Side-chain changes at the interface of a minibinder for FliS

The starting design is a 76-residue, four-helix minibinder directed at the flagellar secretion chaperone FliS from a Schekmanbacteria bacterium.

Target sequence: MTKNASGSQYRVTQISTSNRIKTISLLYEGAINFLNQSKIKMQEHDYKSKGIYLSKASRIVSELSNALDPTVNKELTRELERLYEFINFKILEANMKNNPAFIDESIKILKTIKEGWDKLSEIEENKRKFSDSLDSVNQKGILSLTI

Starting design: MDFLSSLARDPRFSRILRELAKEAIKEAEKSGSGVGKYLRELFEEFESSEDSDDDEYVDKFILLLNIVQGILMLYS

Modelled complex:
């Protein structure tokens, strides 16, 4: 079985900045996908599935809000929390009123944010590839460096 | 929507965001990375959108807000 066979292959004790950015971008993408699915189910009059997809999207938005680091700046964090609360309110309204326009509004906001994170991911991916190339060359001598 | 416009045009928060953006640009540019150039472009687009219609301004505000927070969170 392969359940833990790859443990020695994992260099997973550290998460790079590039990996954190990708994870955040994937959360936005997941929320957008659930919102799109809820719209489809709403149009099919499958209100049970619509509600499930809206709940999944709302949970992701709450996770994004809970991941904010208040040590960055308390006022900045508070305003981002208000933005996420607004998005979740729109998801709630869409569910209550079966109105896809509220879903579209939520998707637009999330797409705007995701585009920025995708750009950061692209930039950091290029830096990481360069750094990985240096690590490969530097593997034997690296012990002399840091810390 | 009126809520998003009110959030984006709150003069107290807009000032904080601009100050933090300038700090983040300065730090990112020291490294010589493309992050600094990208953030500077976002900031300039936000500044030039101030007299634009609310939809454009709100979009630039939301983008800058999230990217500044992200850079400060991940690189600090």
């Amino acid at each position: 079985m392969t359940k833990n066979a790859s443990g020695s292959q994992y260099r997973v004790t550290q998460i790079s900045t590039s990996n954190r950015i990708k994870t955040i971008s994937l959360l936005y993408e997941g929320a957008i996908n659930f919102l799109n699915q809820s719209k489809i189910k709403m149009q099919e009059h499958d209100y049970k599935s619509k509600g499930i997809y809206l709940s999944k999207a709302s949970r992701i938005v709450s996770e994004l809000s809970n991941a904010l680091d208040p040590t960055v700046n308390k006022e900045l964090t508070r305003e981002l929390e208000r933005l996420y609360e607004f998005i979740n309110f729109k998801i709630l309204e869409a569910n209550m009123k079966n109105n896809p326009a509220f879903i579209d509004e939520s998707i637009k906001i999330l797409k705007t944010i995701k585009e920025g994170w995708d750009k950061l991911s692209e930039i950091e991916e290029n830096k990481r590839k360069f750094s990985d190339s240096l690590d490969s060359v530097n593997q034997k001598g690296i012990l002399s460096l840091t810390i | 929507m009126d809520f998003l416009s009110s959030l984006a045009r709150d003069p107290r928060f807009s000032r904080i965001l601009r100050e933090l953006a300038k700090e983040a640009i300065k730090e990112a540019e020291k490294s010589g990375s493309g992050v600094g150039k990208y953030l500077r472009e976002l900031f300039e687009e936000f500044e030039s959108s101030e007299d634009s219609d609310d939809d454009e301004y709100v979009d630039k505000f939301i983008l800058l807000l999230n990217i500044v927070q992200g850079i400060l969170m991940l690189y600090s």

The binder's first two helices lie against the target's E75, L76, E79, R82 and F86, and its third meets L120 and I123. Its fourth runs between target residues 68–84 and 109–124, touching mostly hydrophobic side chains. All structures and outcomes here are computed predictions, not laboratory measurements. Each variant is made from, and compared with, the best design so far, called the working design.

The first variant is G34→I/Y38→T/L72→W. Binder G34 grazes the target's I123, Y38 rests on its K119, L120 and I123, and L72 meets its V72. Predicted affinity falls sharply. No reliable pose emerges, so the contacts cannot identify a cause.

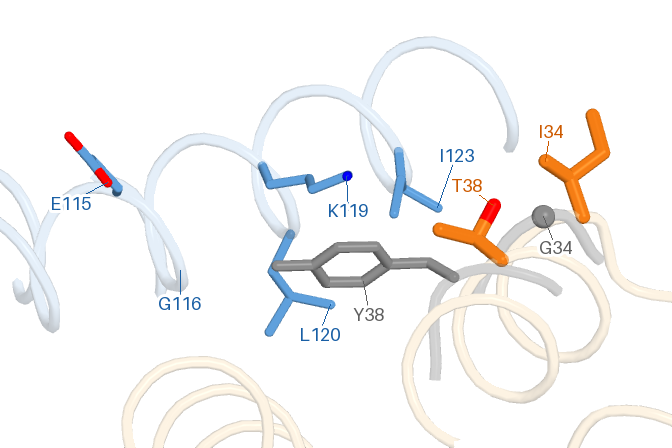
Y38→T and G34→I near target K119, L120 and I123, with old side chains in gray, new ones in orange and target residues in blue. Throughout, dashed lines are the polar contacts of just the one model drawn; some don't hold up in repeat predictions, and the text doesn't count them.

F13→Y/Y38→M/L72→F changes two of the same positions along with binder F13, which lies on the target's L76 and E79. The prediction is much weaker binding, again without a dependable pose. Both variants remove the ring at 38 and add one at 72, and either change could be responsible.

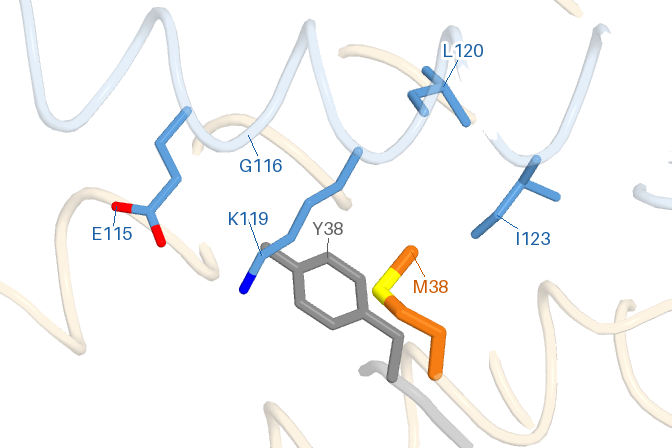
Y38→M near target K119, L120 and I123.

In L63→F/L65→V/I67→L, the original leucines respectively brush the target's T112 and G116 and contact its L76 and L80, while I67 meets its G116, W117 and L120. Relative to the working design, the modelled association is greatly weakened. The binder cannot be placed with confidence, although every new side chain is hydrophobic, which suggests that shape matters along this helix.

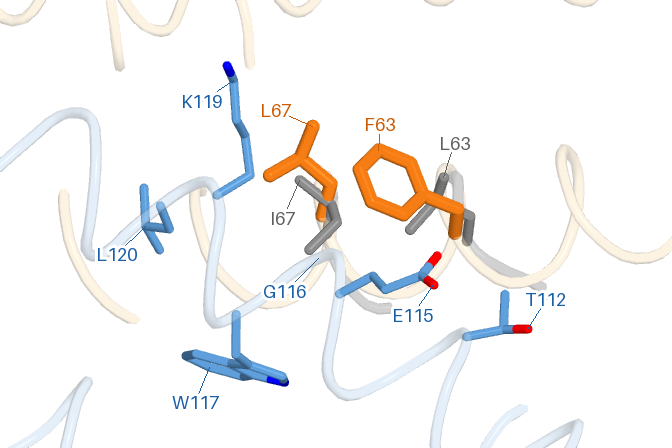
I67→L and L63→F near target T112, G116, W117 and L120.

L65→M alters only the leucine facing the target's L76 and L80. With this mutation, recognition is expected to improve greatly, and the variant becomes the working design. Methionine keeps both contacts and reaches the target's E79. Its longer, unbranched chain probably fits between the leucines more easily.

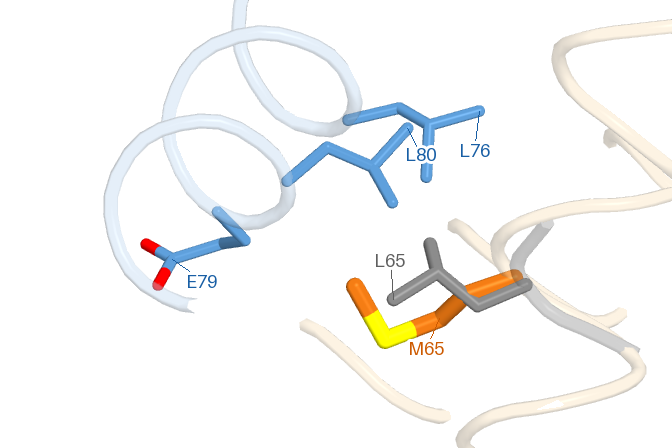
L65→M with target L76, E79 and L80.

F3→I/F13→L/G34→F replaces the binder rings lying on the target's R82, L83 and F86 and on its E75, L76 and E79, plus the glycine near its I123. Computed affinity is much reduced. I3 retains only target F86 and L13 only target E79, while F34 still just grazes I123. The smaller side chains at 3 and 13 plausibly leave hydrophobic surface uncovered.

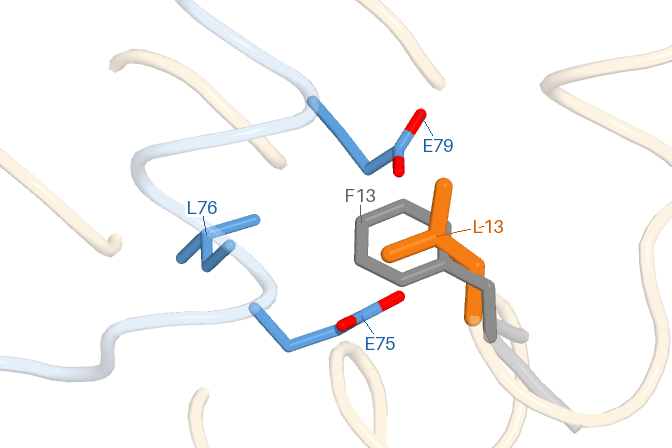
F13→L near target E75, L76 and E79.

V35→W enlarges a binder valine that sits on the target's L120 and I123. Binding is predicted to weaken. Tryptophan adds contacts with the target's T17, I21 and E124 and hydrogen-bonds to its L120 backbone, but binder Y75 loses its hydrogen bond to E124. The bulky ring may disturb more than it contributes.

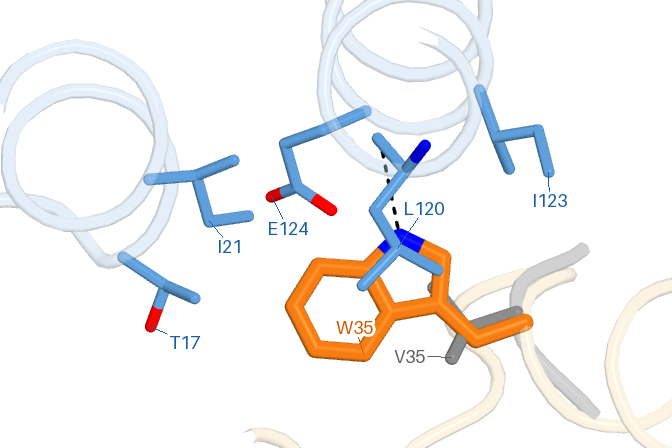
V35→W with target T17, I21, L120, I123 and E124.

I67→V/G70→A/M73→L lies within the fourth helix, where I67 touches the target's G116, W117 and L120, G70 skims its W117, and M73 meets its D69. The modelled association strengthens, and all three mutations enter the working design. V67 keeps only target G116, A70 settles against W117, and L73 shifts to the target's V72. Alanine may fill a small gap while stabilizing the helix, though no mutation's share is isolated.

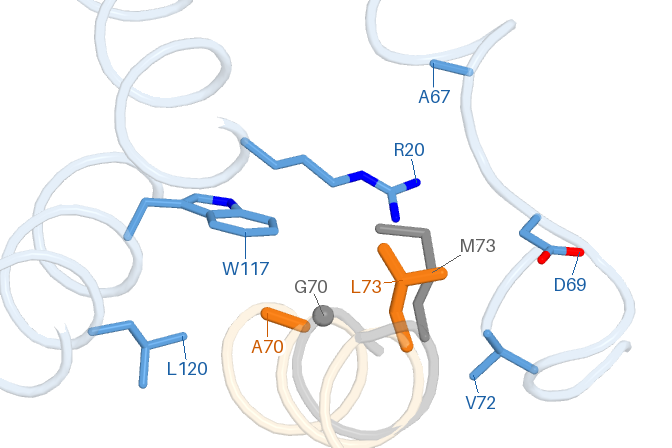
M73→L and G70→A near target D69, V72 and W117.

S31→A/G34→E/D59→R involves binder residues with little contact: S31 has no steady partner, and G34 and D59 only brush the target's I123 and T112, respectively. Recognition is expected to stay about the same, so the working design stands. R59 leans on T112 and forms a salt bridge with the target's E115, perhaps too exposed to water to add much.

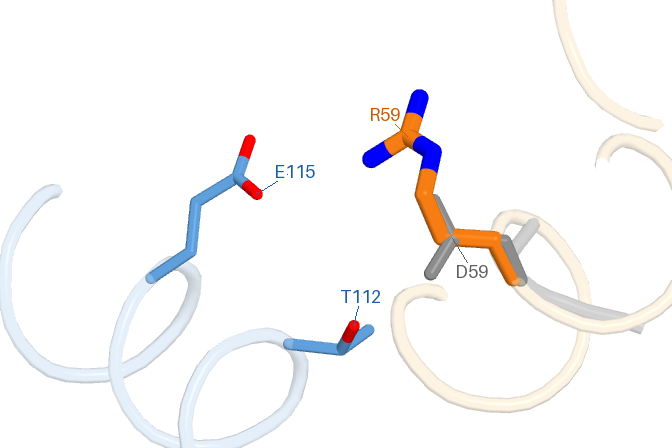
D59→R with target T112 and E115.

L73→Q makes the side chain on the target's V72 polar. Predicted affinity is essentially unchanged. Glutamine contacts the target's L68 and D69 and hydrogen-bonds to its backbone at A67 and D69. These gains may be offset by hydrophobic losses, including binder I71 leaving target L120.

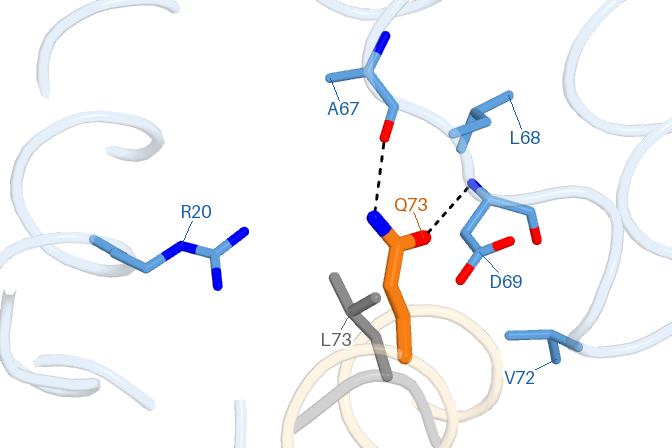
L73→Q with target A67, L68, D69 and V72.

L73→I exchanges the same leucine, on target V72, for its isomer. The prediction is little effect on binding. Isoleucine preserves the contact, so the position appears indifferent to where the chain branches.

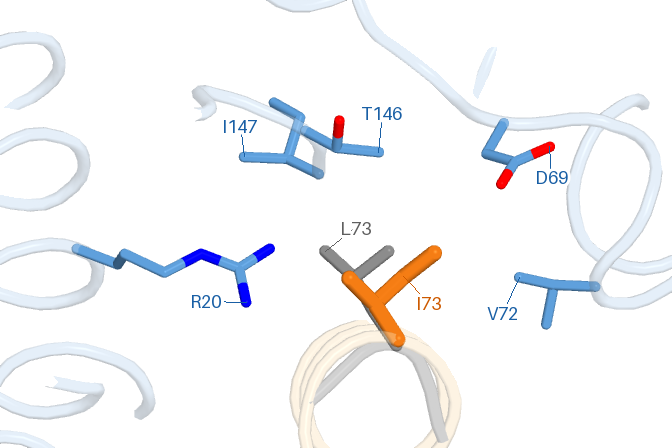
L73→I near target D69 and V72.

L4→N/L7→A/L63→Q removes the binder leucines touching the target's F86 and I109, its E79, and its E115, respectively. The computed association is far weaker. N4 has no steady partner, A7 only grazes target R82, and Q63 moves to target T112. Loss of the first helix's hydrophobic grip is a likely cause, although position 63 may contribute.

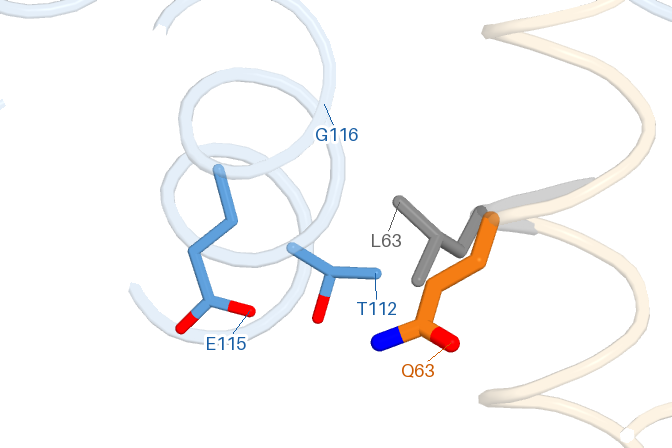
L63→Q near target T112, E115 and G116.

In G34→E/V35→M/I71→V, the glycine skims the target's I123, the valine contacts its L120 and I123, and the isoleucine rests on its L120. Recognition should continue much as before, according to the prediction. E34 now lies against I123 and M35 extends to target E124, while V71 pulls back from L120. Small gains and losses may cancel.

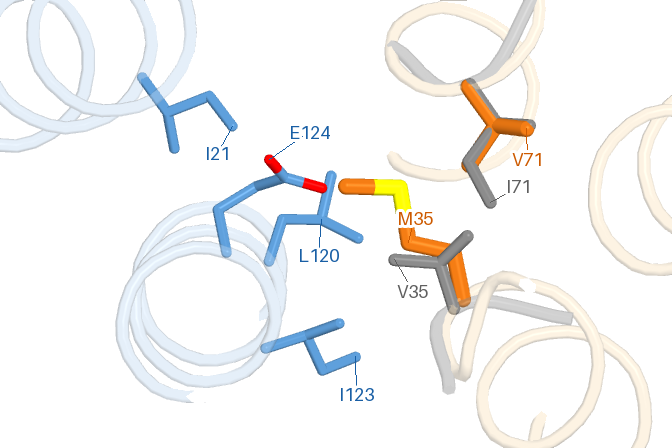
V35→M and I71→V near target L120, I123 and E124.

L73→G deletes the side chain that meets the target's V72. Predicted affinity is reduced. Glycine hardly reaches that valine, and it also tends to destabilize helices. Since glutamine and isoleucine are tolerated, the position seems to need a side chain without requiring a hydrophobic one.

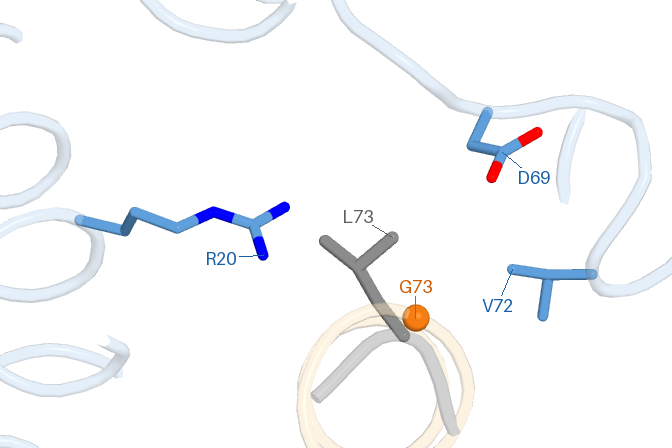
L73→G near target D69 and V72.

L20→F/S33→G/Y38→L changes the binder leucine on the target's N73 and L76, a loop serine near its E124 and K127, and the tyrosine on its K119, L120 and I123. The prediction is weaker binding. The binder adopts a different pose, with F20 also reaching the target's V72 and I142, G33 out of steady contact, and L38 only brushing the target. The tyrosine may help fix the original orientation, though the larger F20 could also displace it.

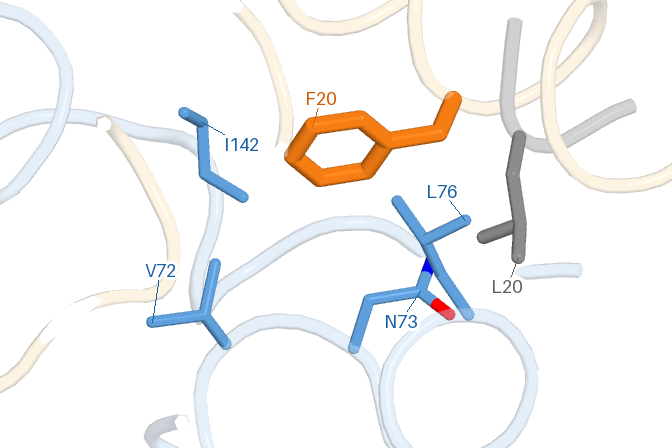
L20→F with target V72, N73, L76 and I142.

L7→F/F13→I/Y75→F alters binder L7, on the target's E79, F13, on its L76 and E79, and Y75, hydrogen-bonded to its E124. Relative to the working design, the modelled association weakens. F7 gains target R82, but I13 loses L76, and F75 touches E124 without a hydroxyl to bond to it. Either loss could explain the result.

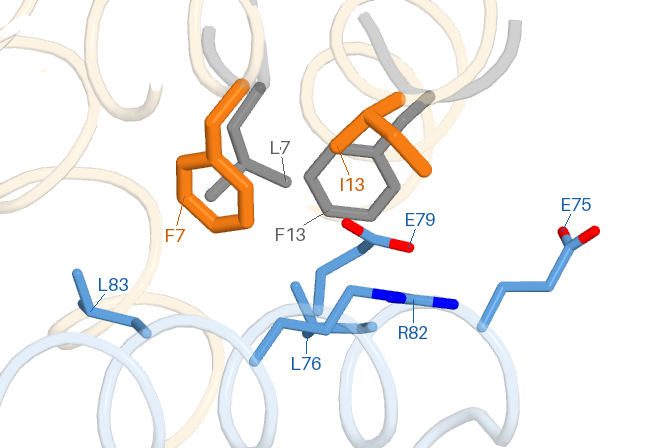
L7→F and F13→I near target L76, E79 and R82.

G34→D places a charge where glycine skims the target's I123. Recognition is expected to remain much the same. Aspartate makes equally little contact, consistent with a position at the rim of the interface.

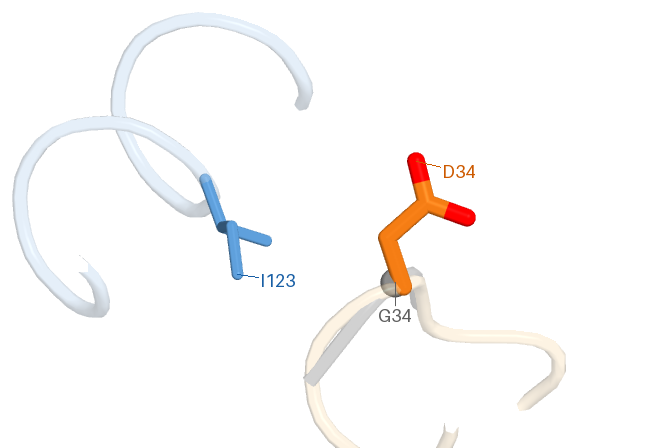
G34→D beside target I123.

Y38→K/Q69→K/L73→M replaces binder Y38, on the target's K119, L120 and I123, Q69, on its L76 and L80, and L73, on its V72. Computed affinity drops steeply, and no trustworthy pose is found. Methionine occupied position 73 in the starting design, so the lysines are the likelier cause: one would approach target K119, and the other would put a charge among leucines.

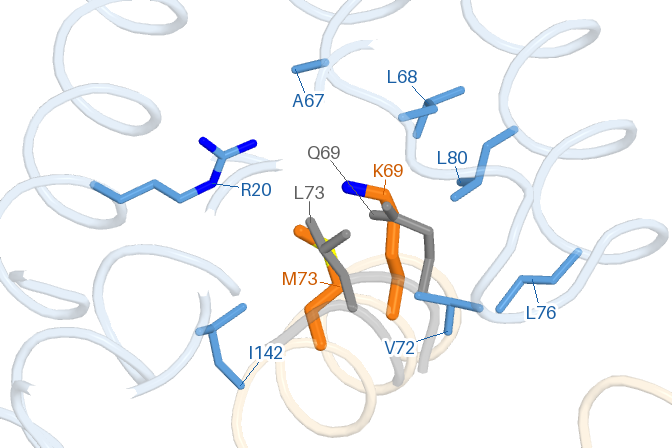
Q69→K and L73→M near target L68, V72, L76 and L80.

M1→H/V67→Q/Q69→W changes the binder's first residue, which has no steady partner, the valine on target G116, and the glutamine on target L76 and L80. The prediction is no appreciable change in binding. W69 adds the target's L68, D69, V72 and W117 and a hydrogen bond to its T77, while Q67 reaches its L120. Binder I62 and L63 each lose a contact, but the contacts do not clearly explain why the larger footprint brings no gain.

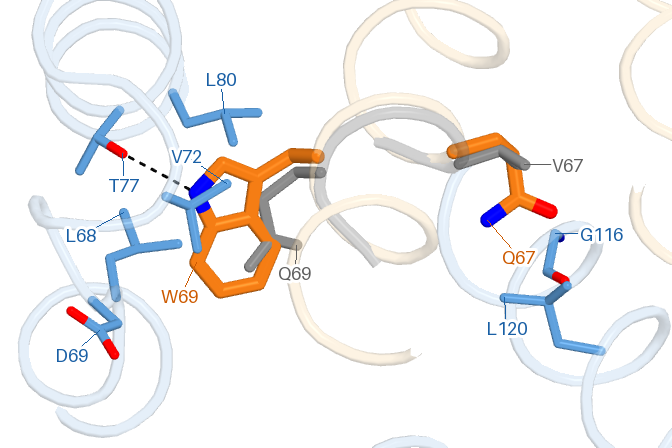
Q69→W and V67→Q with target L68, V72, T77, L80, G116 and L120.

The best design overall carries L65→M/I67→V/G70→A/M73→L. It is predicted to bind far better than the start, with a confidently modelled interface.

Final design: MDFLSSLARDPRFSRILRELAKEAIKEAEKSGSGVGKYLRELFEEFESSEDSDDDEYVDKFILLMNVVQAILLLYS

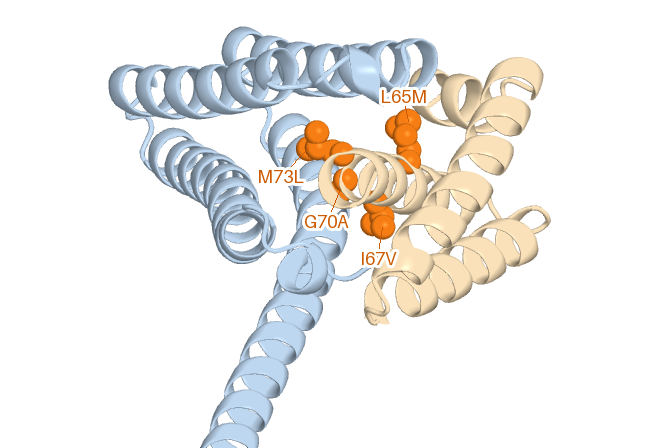
The final complex, with the target in pale blue, the binder in pale orange and side chains that differ from the start as orange spheres.

The predictions favor a binder whose fourth helix fits closely against the target's hydrophobic surface. The clearest preference is for methionine at 65, against target L76 and L80. Valine at 67 on target G116, alanine at 70 on target W117 and leucine at 73 on target V72 are favored as a set, with isoleucine or glutamine also acceptable at 73. Around this core, the predictions favor keeping binder F3, L4, L7 and F13 along the target's L76–F86 helix, Y38 on its K119, L120 and I123, and Y75 bonded to its E124, although this evidence comes mainly from combined mutations.

Glycine at binder position 73 and tryptophan at 35 are each disfavored, while lysine at 69 and aromatic rings at 72 are suspect only from combined changes. Added charges at the rim bring no predicted benefit. In these models, FliS rewards side chains that fit its hydrophobic surface more than it rewards additional contacts.